The target is a thioesterase domain-containing protein from Bacteroidales. The site is a stretch of β-sheet with both nonpolar and polar side chains, bordered by loops that carry several charged residues.

Target sequence: MTKIADFLNKNDRFAADAGCRIVEMEEGRAVAEMTVTPHHLNGGGVCQGGALFTLADLALAAVMNSRGQLTFGIENNIMFMASARVGDRLRAEAREVADHPKIPTVEARITNQNGQLLCVVTGVAYRKKEALVME

Starting minibinder, 63 residues: NSYDRFFGNDEAILNFDRSMLEVIYEASLIAIAEEEGDEDSDEDDLEALRRLAEAIRQALAAQ

Modelled complex:
């Protein structure tokens, strides 16, 4: 696991509290995982859309920062295609889809344990010159 | 010109559909404003952003 992934898993406390964790990371690609628990459920008994976004956002943040420069999102768009249910093991795979020195474009796809596509998130980010500072 | 091919992947961005190009255009304007206010920025980064924004603007106008 890279230093960037360890940093994000430790310091994105909102994602960690939601049960999200980066499990794979390389330049331009990352995977985060989350298992759906009753804590995640909305009033309709399915995984809250905000939890799905939190999982995708963690994977996207890993990709955005994978090149070592401080990078943060400007816009994300999420499409909810199917529901997640208690016990589902979710995998968010994020990739850089256009590598621009200042405006990287990224995409994350969330699938369940059966490979069913649940969400697609597209993101546009702003990459600063300065390095990502990690402790 | 061969030097321009080293500044980034404008061509990859210009292959997006209209709806995504509109999003990236607005994001490029936001990034330009941030870069203009950032004392740590440099002229090459600002030039790359402005070139991208103009290329997207022209692509959108041609559609």
């Amino acid at each position: 696991m890279t230093k960037i992934a360890d940093f994000l898993n430790k310091n994105d406390r909102f994602a960690a509290d939601a049960g999200c964790r980066i499990v794979e990371m390389e330049e331009g690609r990352a995977v985060a995982e989350m298992t759906v628990t009753p804590h995640h459920l909305n009033g309709g008994g399915v995984c809250q859309g905000g939890a799905l976004f939190t999982l995708a956002d963690l994977a996207l943040a890993a990709v955005m920062n994978s090149r070592g420069q401080l990078t943060f999102g400007i816009e994300n768009n999420i499409m909810f295609m199917a529901s997640a249910r208690v016990g589902d093991r979710l995998r968010a795979e994020a990739r850089e889809v256009a590598d621009h020195p200042k405006i990287p474009t990224v995409e994350a796809r969330i699938t369940n344990q059966n490979g069913q596509l649940l969400c697609v998130v597209t993101g546009v980010a702003y990459r600063k010159k300065e390095a990502l500072v990690m402790e | 010109n061969s030097y321009d091919r080293f500044f980034g992947n404008d061509e990859a961005i210009l292959n997006f559909d209209r709806s995504m190009l509109e999003v990236i255009y607005e994001a490029s304007l936001i990034a330009i404003a941030e870069e203009e206010g950032d004392e740590d920025s440099d002229e090459d980064d600002l030039e790359a952003l402005r070139r991208l924004a103009e290329a997207i603007r022209q692509a959108l106008a041609a559609q």

All structures and effects described here come from computation, and none was measured in an experiment. Each mutant is made from the working design, the best so far, and compared with it. At first that is the starting binder, which cannot be placed reliably on the target.

What does D4E do, in a loop near the binder's N-terminus? The mutant ranks about the same, and the replacement is not kept. Glutamate lengthens the side chain while preserving its charge, and the binder's position remains uncertain.

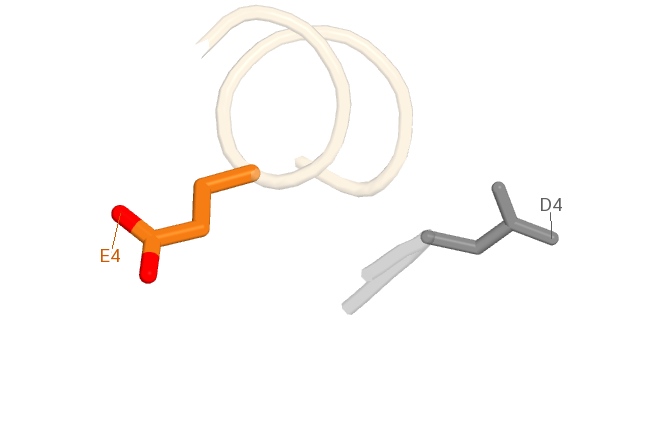
D4E, with the old binder laid onto the new pose, the old side chain gray and the new one orange; target residues, blue in close-ups, are too distant to be drawn. Dashes in these pictures mark polar contacts in a single prediction; a bond that most other predictions lack is treated as absent in the text.

What about V23Q and E34L, both in the binder's second helix? The pair is expected to enhance affinity, and this mutant becomes the working design. The binder now has a defined position. Its Gln23 lies against the target's Glu75 and Thr122, hydrogen bonding to the threonine's side chain and backbone, while its Leu34 rests on the target's Tyr126. An amide suits a polar patch of sheet and a leucine suits an aromatic ring, but either replacement, or both, could account for the gain.

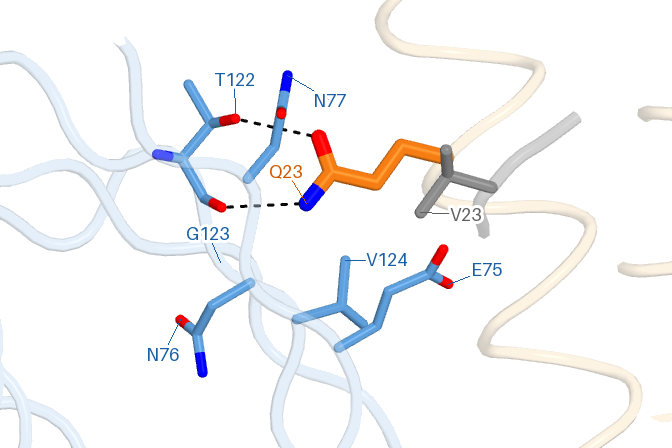
V23Q beside the target's Glu75, Asn77, Thr122 and Val124.

How does the binder fare with I13M, Q23L, I24Y and E35D? It ranks worse, and its placement becomes uncertain. Leucine cannot supply the hydrogen bonds that Gln23 makes to the target's Thr122, and aspartate may fall short of the target's Lys102 and Tyr126, which binder Glu35 reaches. Tyrosine adds bulk where Ile24 grazes the target, and methionine reshapes a contact with the target's His100. Any of these could contribute.

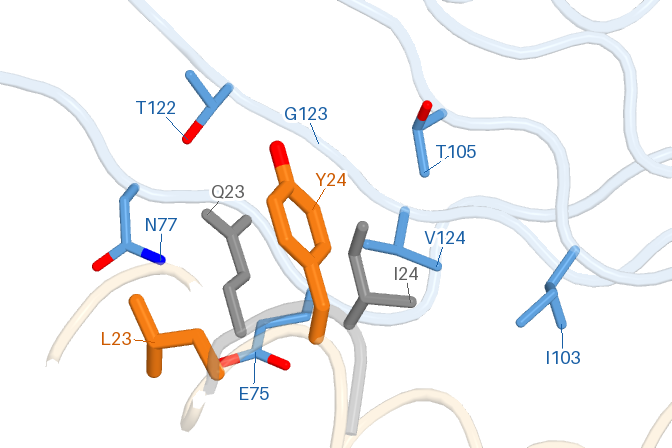
Q23L and I24Y near the target's Glu75, Ile103, Thr105, Thr122 and Val124.

What follows from R5E, Q23D, D38N and D42E? The predicted effect is strongly negative, with no dependable bound arrangement. At binder position 23, aspartate is shorter than glutamine and brings a negative charge next to the target's Glu75, a plausible source of repulsion. However, the loop replacements also alter Asp38, near the target's Lys128, and Asp42, which pairs with the target's Lys129, so the cause is not isolated.

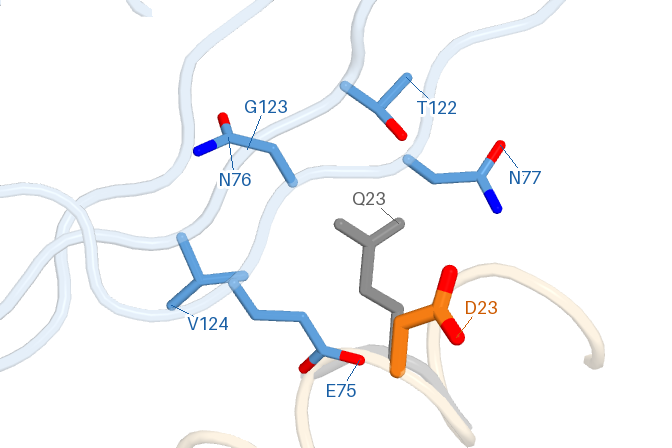
Q23D among the target's Glu75, Asn77 and Thr122.

Suppose the second helix takes A31S and L34A: what then? This is predicted to weaken binding, and the binder no longer settles in a clear position. In the working design, Ala31 and Leu34 both lie against the target's Tyr126. Serine makes the first more polar and alanine trims the second, so together they probably leave the ring with less nonpolar cover.

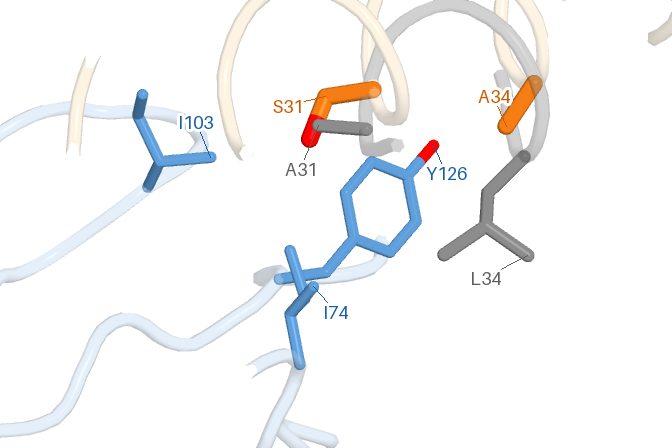
A31S and L34A with the target's Ile74, Ile103 and Tyr126.

Where do F6I, F16W, I24N and E26H leave the design? The mutant ranks worse. Beforehand, binder Phe6 touches the target's Pro101 and binder Phe16 covers the target's Val97 and Ala98, while Ile24 and Glu26 make only glancing contact with the target. Resizing the phenylalanines may spoil their fit, and asparagine may suit a largely nonpolar patch poorly, but the new complex is too uncertain to tell.

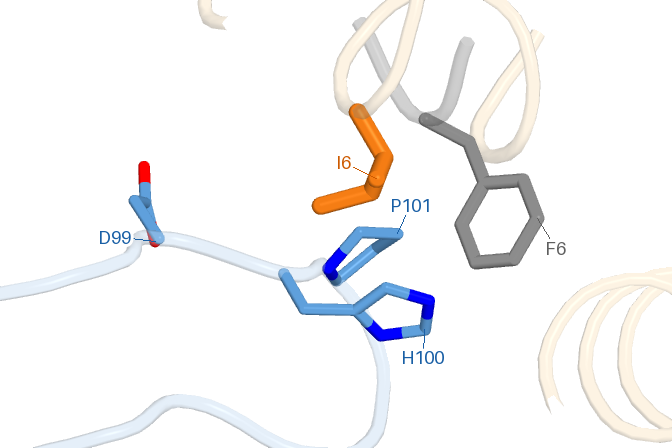
F6I near the target's Asp99, His100 and Pro101, with the mutant laid onto the earlier design's pose.

What is the effect of I13Q, L34Y, D42Y and L49W together? They are expected to reduce affinity greatly, and no reliable placement emerges. Each of the original residues touches the target: Ile13 at His100, Leu34 at Tyr126, Asp42 at Lys129, and Leu49, from the third helix, at Lys102 and Ile103. Large aromatic rings may crowd these contacts, and tyrosine cannot preserve the salt bridge of Asp42.

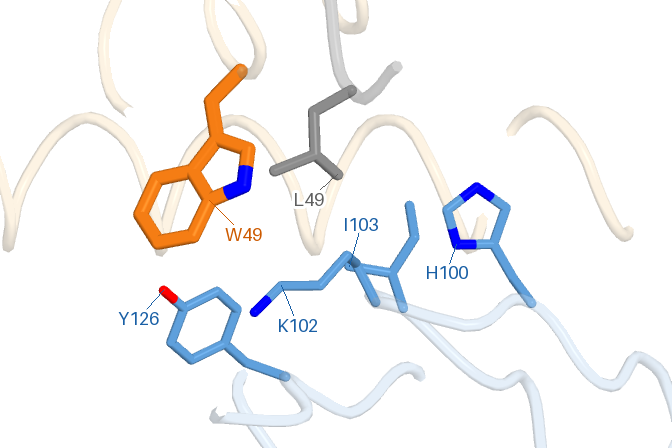
L49W by the target's His100, Lys102, Ile103 and Tyr126, with the mutant laid onto the earlier design's pose.

And A31L alone? It ranks far worse, leaving the binder without a well-defined position. Here a single replacement is responsible. Binder Ala31 sets only a methyl group against the target's Tyr126, and the likely explanation is that the helix lies too close to the sheet at this point to admit a leucine. Extra nonpolar surface is useful only where there is room for it.

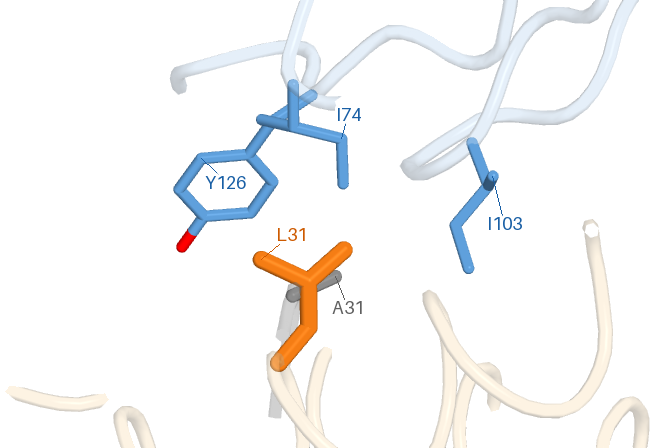
A31L facing the target's Ile74, Ile103 and Tyr126.

What happens with E35W and L52M? Binding is predicted to weaken sharply, and the bound arrangement is unresolved. Binder Glu35 forms a salt bridge with the target's Lys102 and hydrogen bonds to its Tyr126, whereas tryptophan is uncharged and much bulkier. Methionine meanwhile replaces a leucine that leans on the target's His100 and Ile103. This mutant alone cannot separate the effects of charge, crowding and altered packing.

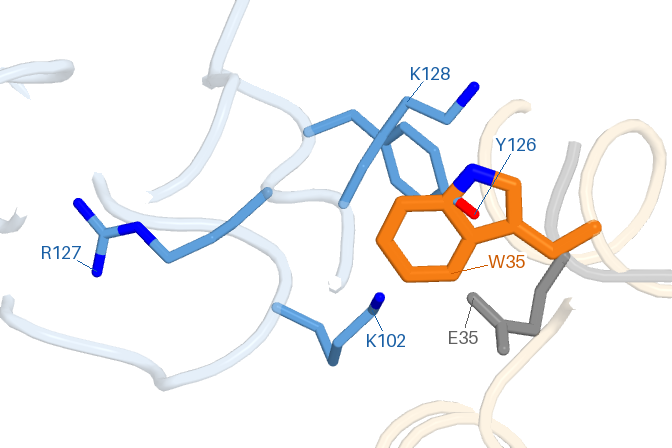
E35W near the target's Lys102, Tyr126 and Lys128, with the mutant laid onto the earlier design's pose.

How do F6Q and A31Q compare with the working design? The predicted effect is negative. Binder Gln6 gives up the contact with the target's Pro101, while binder Gln31 reaches the target's Ile74 as well as Tyr126. The binder shifts and picks up contacts elsewhere, but its Leu34 leaves Tyr126 and its Glu35 loses the salt bridge to the target's Lys102. This fits the idea that a long side chain at position 31 displaces the helix, though F6Q may share the blame.

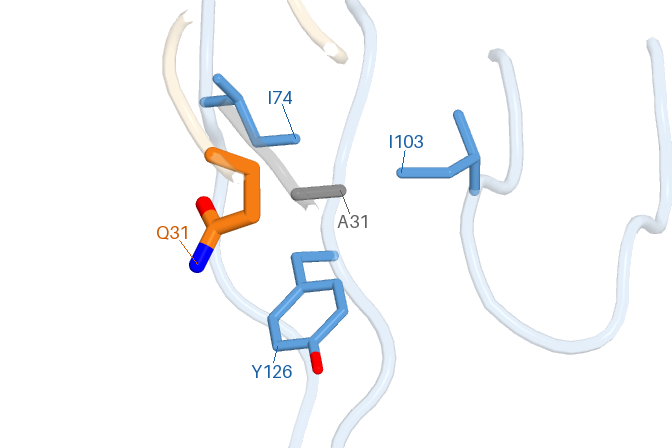
A31Q alongside the target's Ile74, Ile103 and Tyr126.

What does the charge reversal E26R do? It is predicted to strengthen binding and is carried forward. Glu26, on the binder's second helix, only brushes the target's Glu75, which has the same charge, whereas Arg26 forms a salt bridge with it. Trading likely repulsion for attraction is the simplest explanation. Nearby, a backbone hydrogen bond from binder Ala27 to Glu75 is lost, but binder Gln23 gains a bond to that residue's backbone and a contact with the target's Val124.

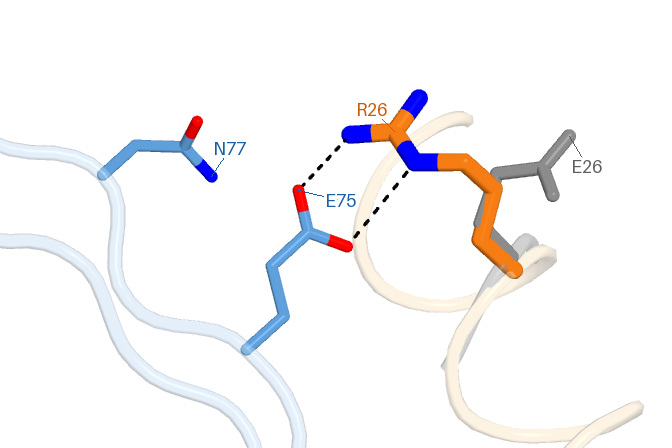
E26R with the target's Glu75 and Asn77.

With Arg26 in place, what comes of F16L, Q23R, E35Q and L49F? The mutant ranks far worse and cannot be positioned with confidence. Binder Gln23 now hydrogen bonds with the target's Glu75, Asn77 and Thr122, an arrangement that the longer arginine probably cannot reproduce, even with an acid nearby. The other replacements remove the charge at 35 and reshape the packing at 16 and 49, so the loss belongs to the set.

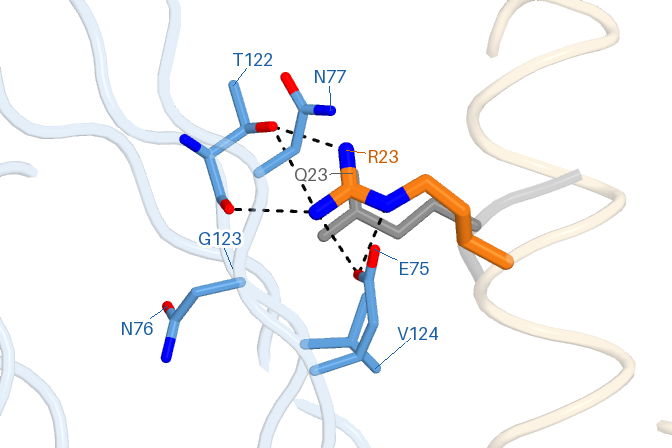
Q23R amid the target's Glu75, Asn77, Thr122 and Val124.

How does M20Y, in the second helix, affect the design? It is expected to reduce affinity. Binder Met20 lies across the target's Thr105 and Thr122. Tyrosine keeps the Thr122 contact and hydrogen bonds to the target's backbone at Val106 and Gly123, but it loses Thr105, and binder Glu35 loses its backbone bond to the target's Tyr126. Perhaps the new bonds do not repay the cost of taking a hydroxyl out of water.

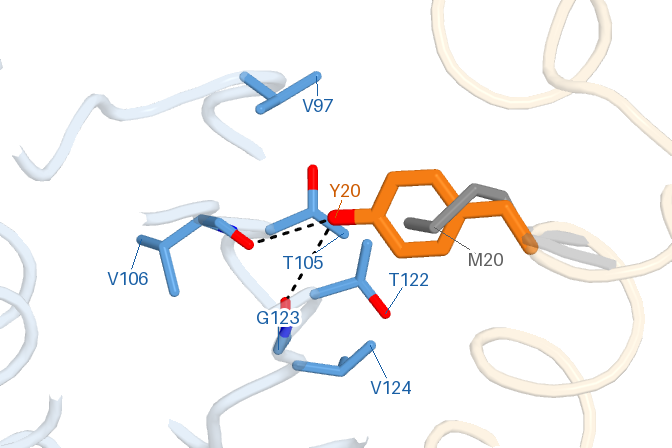
M20Y against the target's Thr105, Val106, Thr122 and Gly123.

What about G8K, M20L, L34I and D45N? This mutant ranks worse. Asn45, in the binder's third helix, still touches the target's Lys102 but lacks the aspartate's salt bridges to Lys102 and Lys129, and binder Asp42 loses its bridge to Lys129 too. Leu20 retains only the target's Thr122, Ile34 still meets the target's Tyr126, and position 8 stays clear of the interface. Lost charge pairing and thinner packing are both plausible causes.

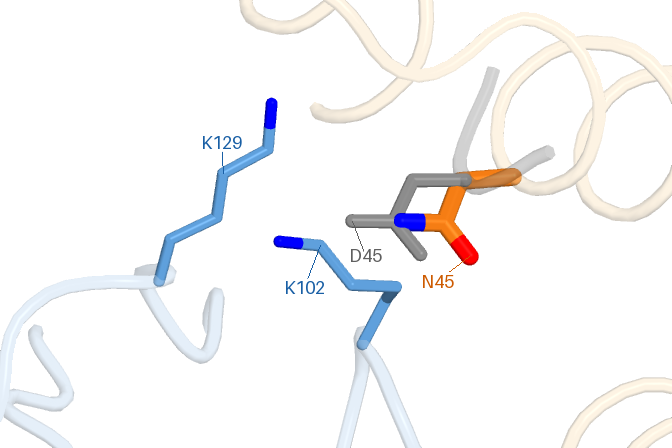
D45N with the target's Lys102 and Lys129.

What is the result of E35A on its own? The predicted effect is positive, and Ala35 joins the working design. Alanine surrenders the salt bridge to the target's Lys102 and the hydrogen bonds to its Tyr126, and binder Gln23 loses a bond to the target's backbone. In the binder's adjoining loop, however, Asp38 now hydrogen bonds to Tyr126 and pairs with the target's Lys128, which Asp40 also touches. The small side chain seems to let this loop settle closer. Lost charge at 35 is therefore unlikely to explain the earlier tryptophan and glutamine mutants by itself.

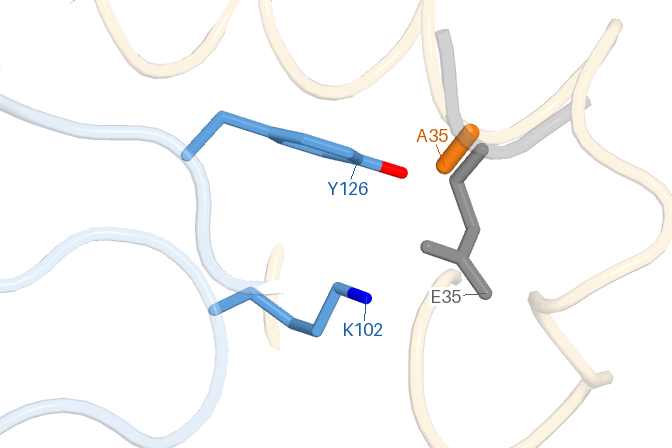
E35A beside the target's Lys102 and Tyr126.

Where do I24Q, R26E, L34E and A48V lead? They are predicted to weaken binding greatly, and the binder's placement becomes unreliable. R26E puts an acid back beside the target's Glu75, and L34E exchanges the leucine on the target's Tyr126 for a charged group. Both undo adopted replacements, which may explain the result, although the changes at the lightly engaged binder positions 24 and 48 could add to it.

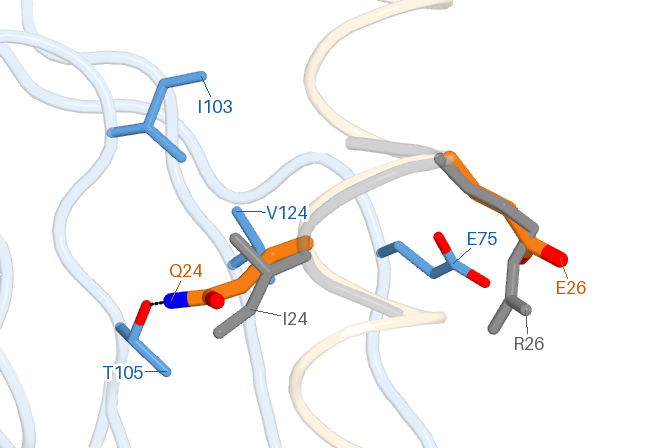
I24Q and R26E near the target's Glu75, Ile103, Thr105 and Val124.

What does the charge reversal D38R do in the binder's loop? The mutant ranks far worse. Asp38 bonds to the target's Tyr126 and Lys128; arginine loses those interactions and sets a positive charge near the lysine, while binder Asp40 loses its hold on the target's Lys128 and Lys129. New salt bridges, from Arg38 to the target's Glu130 and from binder Asp44 to Lys129, apparently cannot compensate.

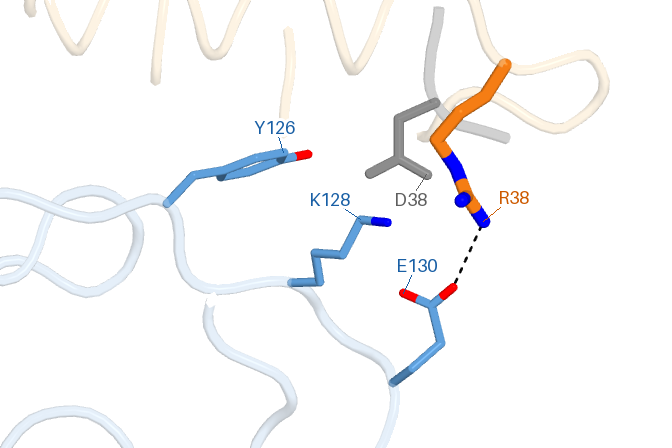
D38R among the target's Tyr126, Lys128 and Glu130.

And what of S2N, F6R, M20F and I24T? The combination is expected to enhance affinity and is kept. Binder Phe20 spreads over the target's Val97, Thr105 and Thr122, where methionine in the working design touches only Thr122, and binder Phe16 now reaches Thr105 too. The binder's Asn2 makes no lasting contact, and its Arg6 and Thr24 only skim the target. A ring without tyrosine's hydroxyl, and broader than leucine, may fit position 20 best, but no mutant tests M20F alone.

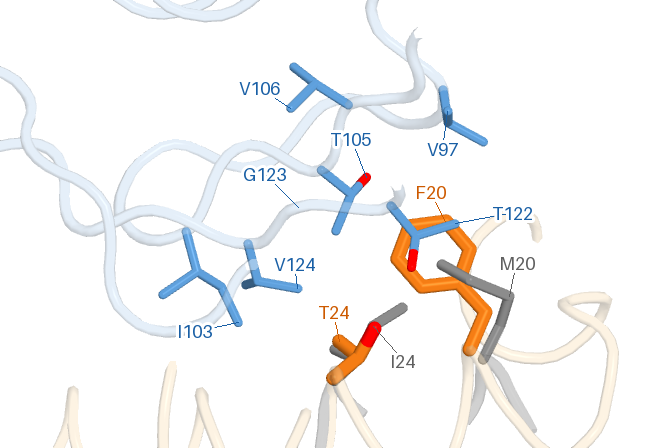
M20F and I24T with the target's Val97, Ile103, Thr105, Thr122 and Val124.

This last mutant is the best overall. It ranks far better than the start and has a confidently predicted interface, carrying S2N, F6R, M20F, V23Q, I24T, E26R, E34L and E35A.

Final sequence: NNYDRRFGNDEAILNFDRSFLEQTYRASLIAIALAEGDEDSDEDDLEALRRLAEAIRQALAAQ

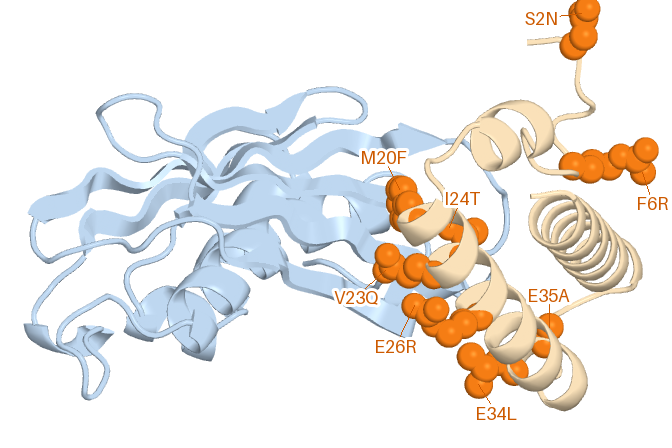
The whole final complex, with the target pale blue, the binder pale orange and side chains that differ from the start as orange spheres.

What, then, does this target want from a binder? The predictions favor a helix laid closely along the sheet. At one end, phenylalanines at binder positions 16 and 20 cover the patch around the target's Val97 and Thr105. In the middle, glutamine at 23 hydrogen bonds with the target's Glu75, Asn77 and Thr122, and arginine at 26 complements Glu75. At the other end, alanines at 31 and 35 and leucine at 34 gather around the target's Tyr126. Beyond that helix, aspartates at 38, 42 and 45 meet the target's Lys128, Lys129 and Lys102, while leucines at 49 and 52 cover its Ile103.

The clearest evidence comes from single replacements, which favor Arg26 and Ala35 in the binder and argue against leucine at 31, tyrosine at 20 and arginine at 38. Grouped replacements suggest, less firmly, keeping the amide at 23, the leucine at 34 and the charge at 45. Overall, the predictions favor avoiding bulk where the helix runs close to the target's Tyr126, and avoiding like charges beside its Glu75 and Lys128.